# Fitting a minibinder to a PorT family protein

The target is a PorT family protein from Paraflavitalea. The site lies across its beta strands, a surface rich in aromatic and aliphatic side chains, with some lysines and arginines.

Target sequence: MKKIFLMVLCAASFLAGQAQVKLGVKSGFNLANISGDVSNNDMKLSFHVGGFANIPLVDRFSLQPEFVFSRQGAKFDDEGDDTKLRLNYLNVPVLGQYNDPSGFYAETGPQFGFLINAKVKEDGRVHGVSSAYKSLDISWAFGAGYRVTNEASIGLRWNLGLTDVSDYAGKIRNSVLQIGVAYTLGTF

Starting 66-residue minibinder: MAEEIIQAIIDLIDFLQVDEDEDPEEYKKYKKKYKKSAERLIKKLKKKDPLLAKIVQIHTNIVFSQ

In silico complex, binder last:
């Protein structure tokens, strides 16, 4: 994880060195769930943290690749027992953005998620279940936010899972609402 | 400021790789390391942007509640 994060920062810095690219970090909350062949599941509060490069295009448009650790999954309430599915991903969204002069922005684009591990937390115990889930998750992101200062923004993003992430006969997809902040570290 | 942010994120990533039930001693070590760097970042942010500092504090609290 740490080596991958640093490698991604290095790659983004190389790309930034060729243009007026903004490099930054982002962090926030996930309201994560799953849909499909599943029952008794409910939204789970978790978090994300990562980095981004913002690449200005023409006029008001920009391209924003990101590398984000994202804890996802769902809660299951079965007869008063709480079971939590924990799906840890490295997400690589590649978003196109429209940037209004007021500071508002809207964004959309594909997201490629790579499963780091999967665990089930039940009665205070944690069990690995990574073999039950596929390594690749493809989703589409839709978001909007506001650039509060030259460095800081707040945003809301919905990641709509498009592919089955189950390695069983049933089909499930991620659905994650993200609320967070982004902070620009520098322009290069 | 950028240095404190990056260090807090590195420490968070290290902490996230360790599970308390699987390795309690390493969990304590990385939790303490992340807590220290997060507190340093929050202190510095309070001087410059108190609202952002509060948001980072809330995020840190949620991370520890996981």
């Amino acid at each position: 994880m740490k080596k991958i994060f640093l490698m991604v920062l290095c790659a983004a810095s190389f790309l930034a060195g060729q243009a007026q690219v903004k490099l930054g970090v982002k962090s926030g909350f996930n309201l994560a769930n799953i849909s499909g062949d599943v029952s008794n599941n409910d939204m789970k509060l978790s978090f994300h943290v990562g980095g981004f490069a913002n690449i200005p295009l023409v006029d008001r448009f920009s391209l924003q690749p990101e590398f984000v650790f994202s804890r996802q999954g769902a809660k299951f309430d079965d007869e008063g027992d709480d079971t939590k599915l924990r799906l840890n991903y490295l997400n690589v969204p590649v978003l196109g953005q429209y940037n209004d002069p007021s500071g508002f922005y809207a964004e959309t684009g594909p997201q490629f998620g790579f499963l780091i591990n999967a665990k089930v937390k039940e009665d205070g115990r944690v069990h690995g279940v990574s073999s039950a889930y596929k390594s690749l998750d493809i989703s589409w992101a839709f978001g909007a936010g506001y650039r509060v200062t030259n460095e800081a923004s707040i945003g809301l993003r919905w990641n709509l899972g498009l592919t089955d992430v189950s390695d069983y006969a049933g089909k499930i997809r991620n659905s994650v609402l993200q609320i967070g902040v982004a902070y620009t570290l520098g322009t290069f | 400021m950028a240095e404190e942010i990056i260090q807090a994120i590195i420490d968070l990533i290290d902490f996230l790789q360790v599970d308390e039930d699987e390795d309690p001693e390493e969990y304590k070590k990385y939790k303490k390391k992340y807590k220290k760097s997060a507190e340093r970042l929050i202190k510095k942010l309070k001087k410059k942007d108190p609202l952002l500092a509060k948001i980072v504090q809330i995020h840190t609290n949620i991370v520890f509640s996981q």

All structures and outcomes here are a model's predictions, unverified by measurement. Each mutant is built from, and compared with, the best design so far. Target residues are labelled as such; all others belong to the binder.

## The helix faces against the strands

Does the I62->W mutant hold the target more tightly?

Result: Seemingly not; its predicted grip loosens. In helix 3, I62 rests against target F29 and L45. The tryptophan mutant has no reliable placement, perhaps because the ring is too bulky here.

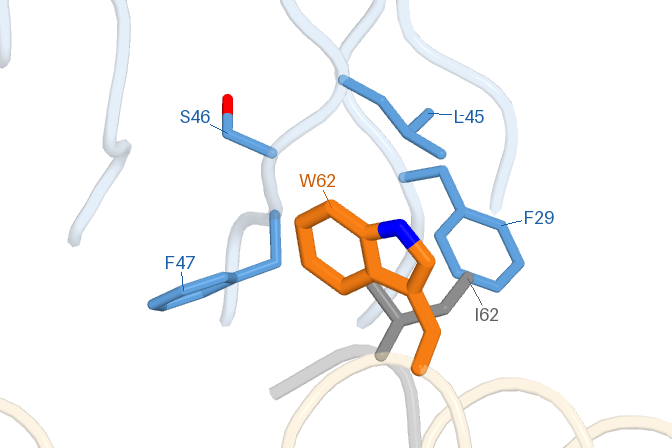
I62->W beside target F29, L45, S46 and F47, with the old side chain gray, the new one orange and target residues blue. Only one of the repeated predictions is pictured each time, with dashes for its possible hydrogen bonds; only those that persist from model to model count as bonds in the text.

What does L12->W do to the strength of the complex?

Result: The model says it weakens it. L12, in helix 1, meets target V49. Again the mutant's position is uncertain, so crowding is only a possible explanation.

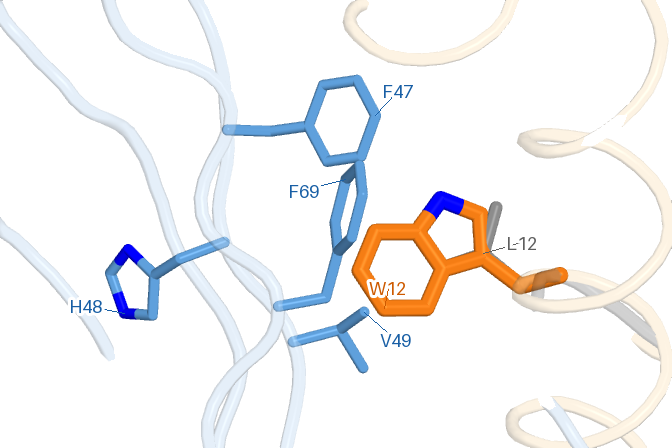
L12->W laid onto the earlier design's pose, near target F47, H48, V49 and F69.

Which way does I55->V shift affinity?

Result: Neither way; predicted affinity barely moves. Both side chains reach target V181 from helix 3, so isoleucine's extra carbon appears to add little.

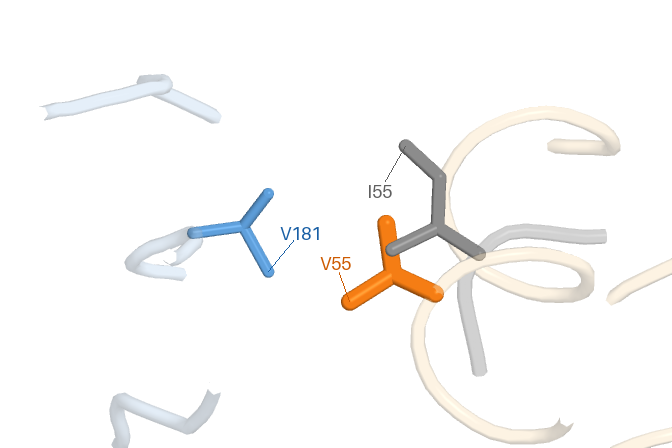
I55->V beside target V181.

Is I5->V with D19->E affinity-enhancing, affinity-reducing or neutral?

Result: Neutral, by prediction. In helix 1, V5 keeps target Y183 and L185 but loses target V25. In the loop, D19 forms salt bridges with target R86 and K119, whereas the longer E19 pairs with target R71 and R86. The acid still finds positive partners.

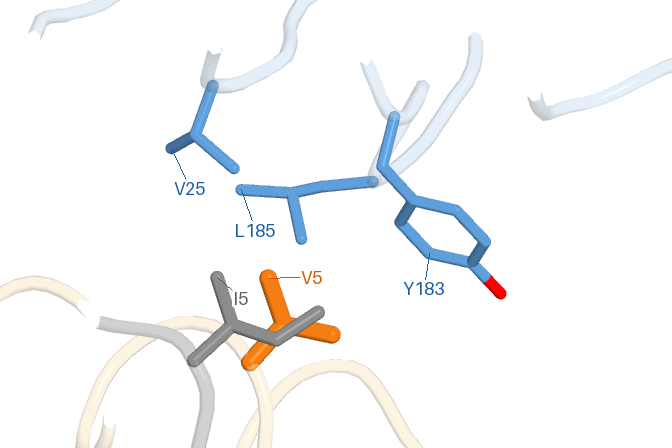
I5->V beside target V25, Y183 and L185.

Do I5->L and Q17->G together tighten the hold?

Result: Seemingly not; the modelled hold slackens. I5 lies against target V25, Y183 and L185, and helix 1's Q17 touches target M1. The mutant cannot be placed with confidence. Glycine may destabilise the helix, but either swap could be responsible.

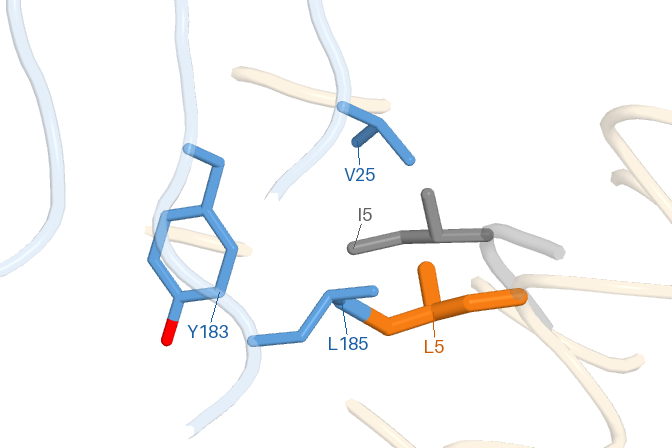
I5->L near target V25, Y183 and L185.

## Helices 3 and 2

What does I58->M do to the complex's strength?

Result: It strengthens it greatly in the model. Both residues touch target F29 from helix 3, and nearby I62 now also reaches target S46. Flexible methionine may settle better against the aromatic ring, though the contacts hardly explain so large a gain. M58 carries forward.

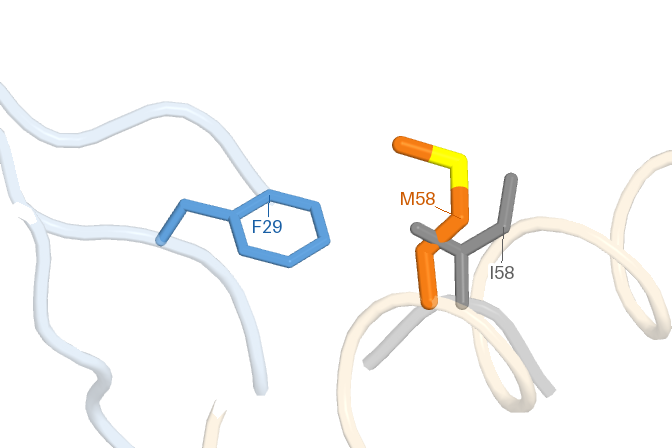
I58->M beside target F29.

In which direction does K48->L move affinity?

Result: Downward; predicted affinity drops sharply. K48, in helix 2, only grazes target Y183, yet the mutant has no dependable pose. That faint contact does not account for the loss.

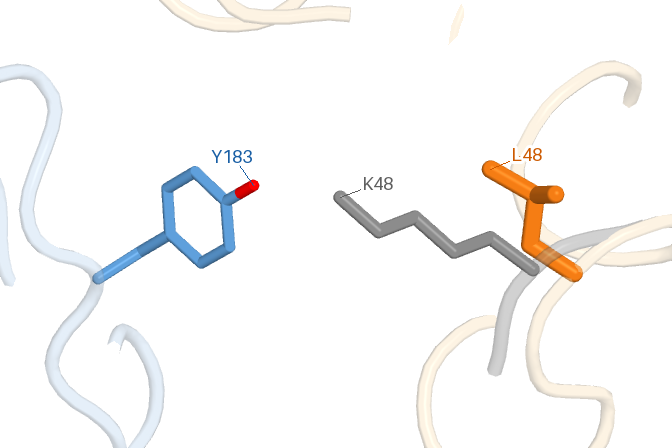
K48->L near target Y183.

## Along helix 1 and across to its neighbours

How would you classify A8->W with I9->V?

Result: Affinity-enhancing, as computed. A8 has no lasting target contact, while W8 reaches target S27. Position 9 keeps target V25 and exchanges target F5 for target V49. Added ring surface or a better-fitting small side chain could each help. Both swaps are kept.

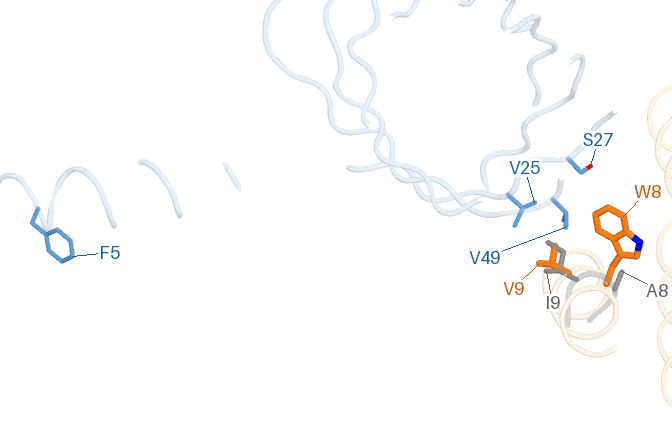
A8->W and I9->V with target F5, V25, S27 and V49.

Does combining F15->L and M58->I give a firmer grip?

Result: Seemingly not; the predicted grip is far looser. Helix 1's position 15 makes no consistent target contact either way. Restoring I58 loses target F29, while I5 slips off target V25 and L185. This fits the earlier preference for methionine, although F15->L may contribute.

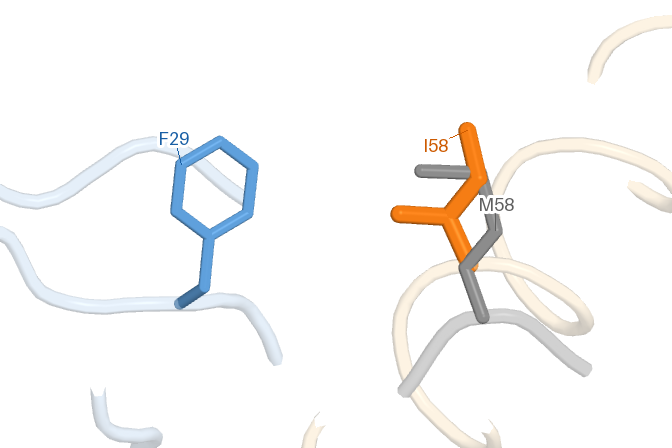
M58->I near target F29.

What do L16->I and K48->I do to the complex?

Result: They are predicted to weaken it. In helix 1, I16 retains leucine's partners, target F47 and F69, and neither residue at 48 stays in touch with the target. Loop residue Q66 loses target R71. The cause is unclear, but both mutants with a hydrophobic residue at 48 fare worse.

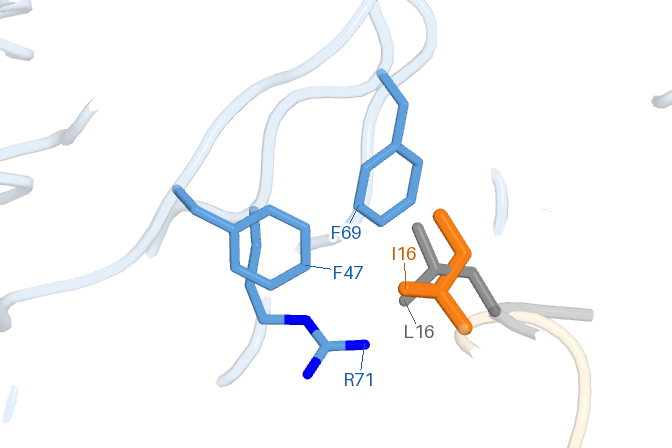
L16->I with target F47, F69 and R71.

Where do A2->S and I55->W send affinity?

Result: Upward; modelled affinity rises steeply. Near the start of helix 1, S2 merely brushes target L185, which A2 rests against. I55 touches only target V181, whereas W55 spreads over target S27, G28, F29, I179, G180 and V181 and hydrogen-bonds to target S27, including its backbone.

The target's glycines plausibly leave room for a broad ring. W55 is the likelier source of the gain, though it is not tested alone. L52 loses target V181 and M58 loses target F29, but both swaps join the best design so far.

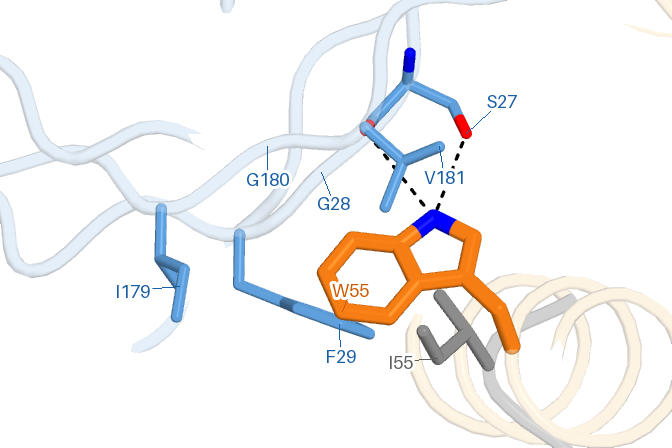
I55->W with target S27, G28, F29, I179, G180 and V181.

## The contacts around the helix 3 patch

Which category fits W8->H with I62->V?

Result: Affinity-neutral in the model. H8 gives up tryptophan's contact with target S27. V62 keeps target F29, L45 and S46 but no longer reaches target F47. Neither lost contact appears essential.

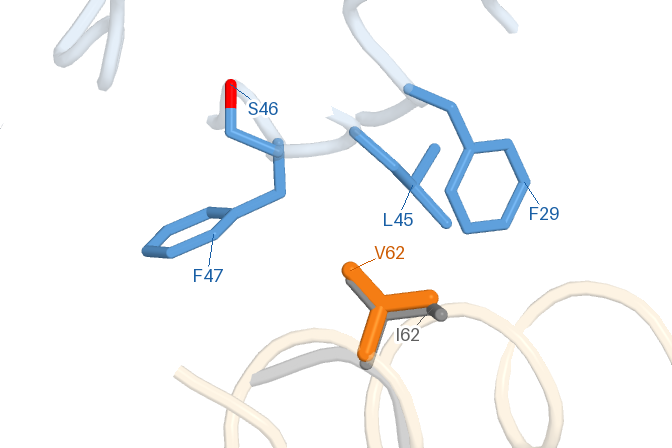
I62->V with target F29, L45, S46 and F47.

Does the mutant with I5->M and D21->E hold on more tightly?

Result: Seemingly not; its predicted grip stays similar. M5 covers target V25, Y183 and L185 just as isoleucine does, and either acid at loop position 21 only skims target V126. Both swaps preserve the local chemistry.

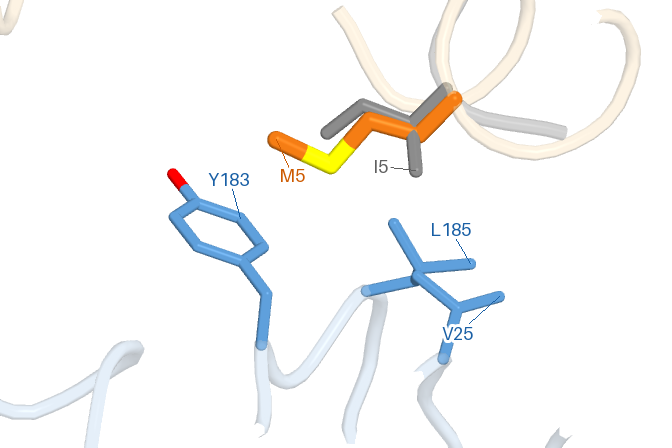
I5->M beside target V25, Y183 and L185.

How do W55->N and H59->M affect the complex's strength?

Result: They weaken it severely, by prediction. N55 still hydrogen-bonds to target S27, but of tryptophan's broad packing only target V181 remains. In helix 3, M59 keeps target S27, G28 and F47 while losing target F29 and histidine's hydrogen bonds to the backbone of target G28 and H48. Lost ring surface and lost backbone bonds could both matter.

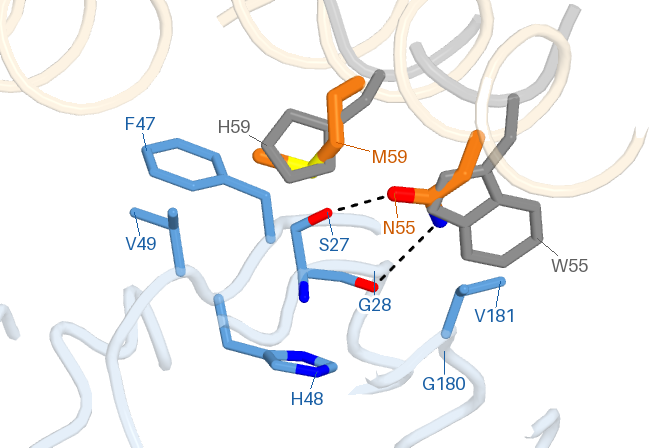
W55->N and H59->M with target S27, G28, F47, H48, V49, G180 and V181.

Which way does W8->A push affinity?

Result: Neither way; computed affinity holds about level. Alanine cannot reach target S27, so that contact seems dispensable, at least with W55 present. I9->V may therefore have mattered in the earlier paired gain. The best design so far keeps W8.

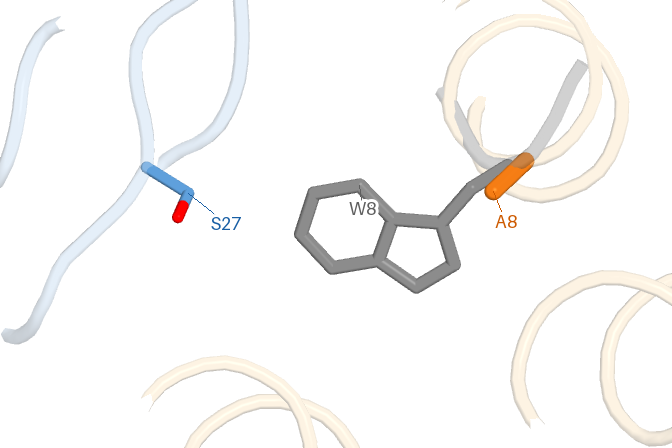
W8->A near target S27.

## What this target wants

The best design overall carries A2->S, A8->W, I9->V, I55->W and I58->M. It has a confidently modelled interface and is predicted to bind far better than the start.

Final sequence: MSEEIIQWVIDLIDFLQVDEDEDPEEYKKYKKKYKKSAERLIKKLKKKDPLLAKWVQMHTNIVFSQ

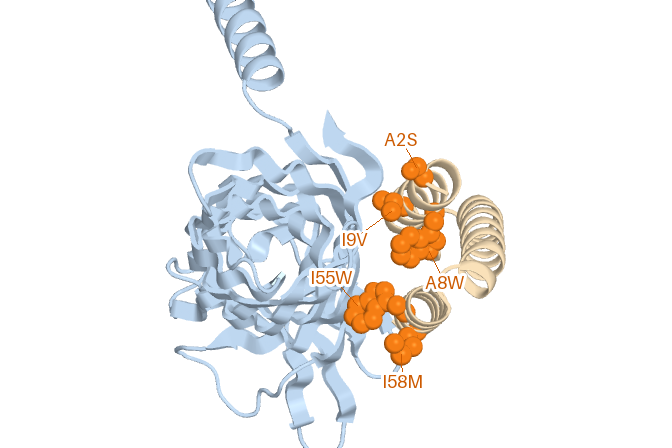
The final complex, target pale blue and binder pale orange, with side chains that differ from the start as orange spheres.

The predictions favor rings with hydrogen-bonding groups over target S27, G28 and F29: tryptophan at 55 and histidine at 59. They also favor methionine at 58, although it no longer touches the target steadily.

Around these, the preferred side chains are moderately sized and hydrophobic. I5 and V9 meet target V25, L12 meets target V49, L16 and V63 meet target F47, and I62 meets target F29 and L45. In paired swaps, position 5 tolerates valine or methionine, 62 tolerates valine, and either acid at 19 finds the target's basic residues. Position 8 is forgiving.

The predictions argue against tryptophan at 12 or 62, replacing K48 with a hydrophobic residue, combining I5->L with Q17->G, and removing the rings at 55 and 59 together.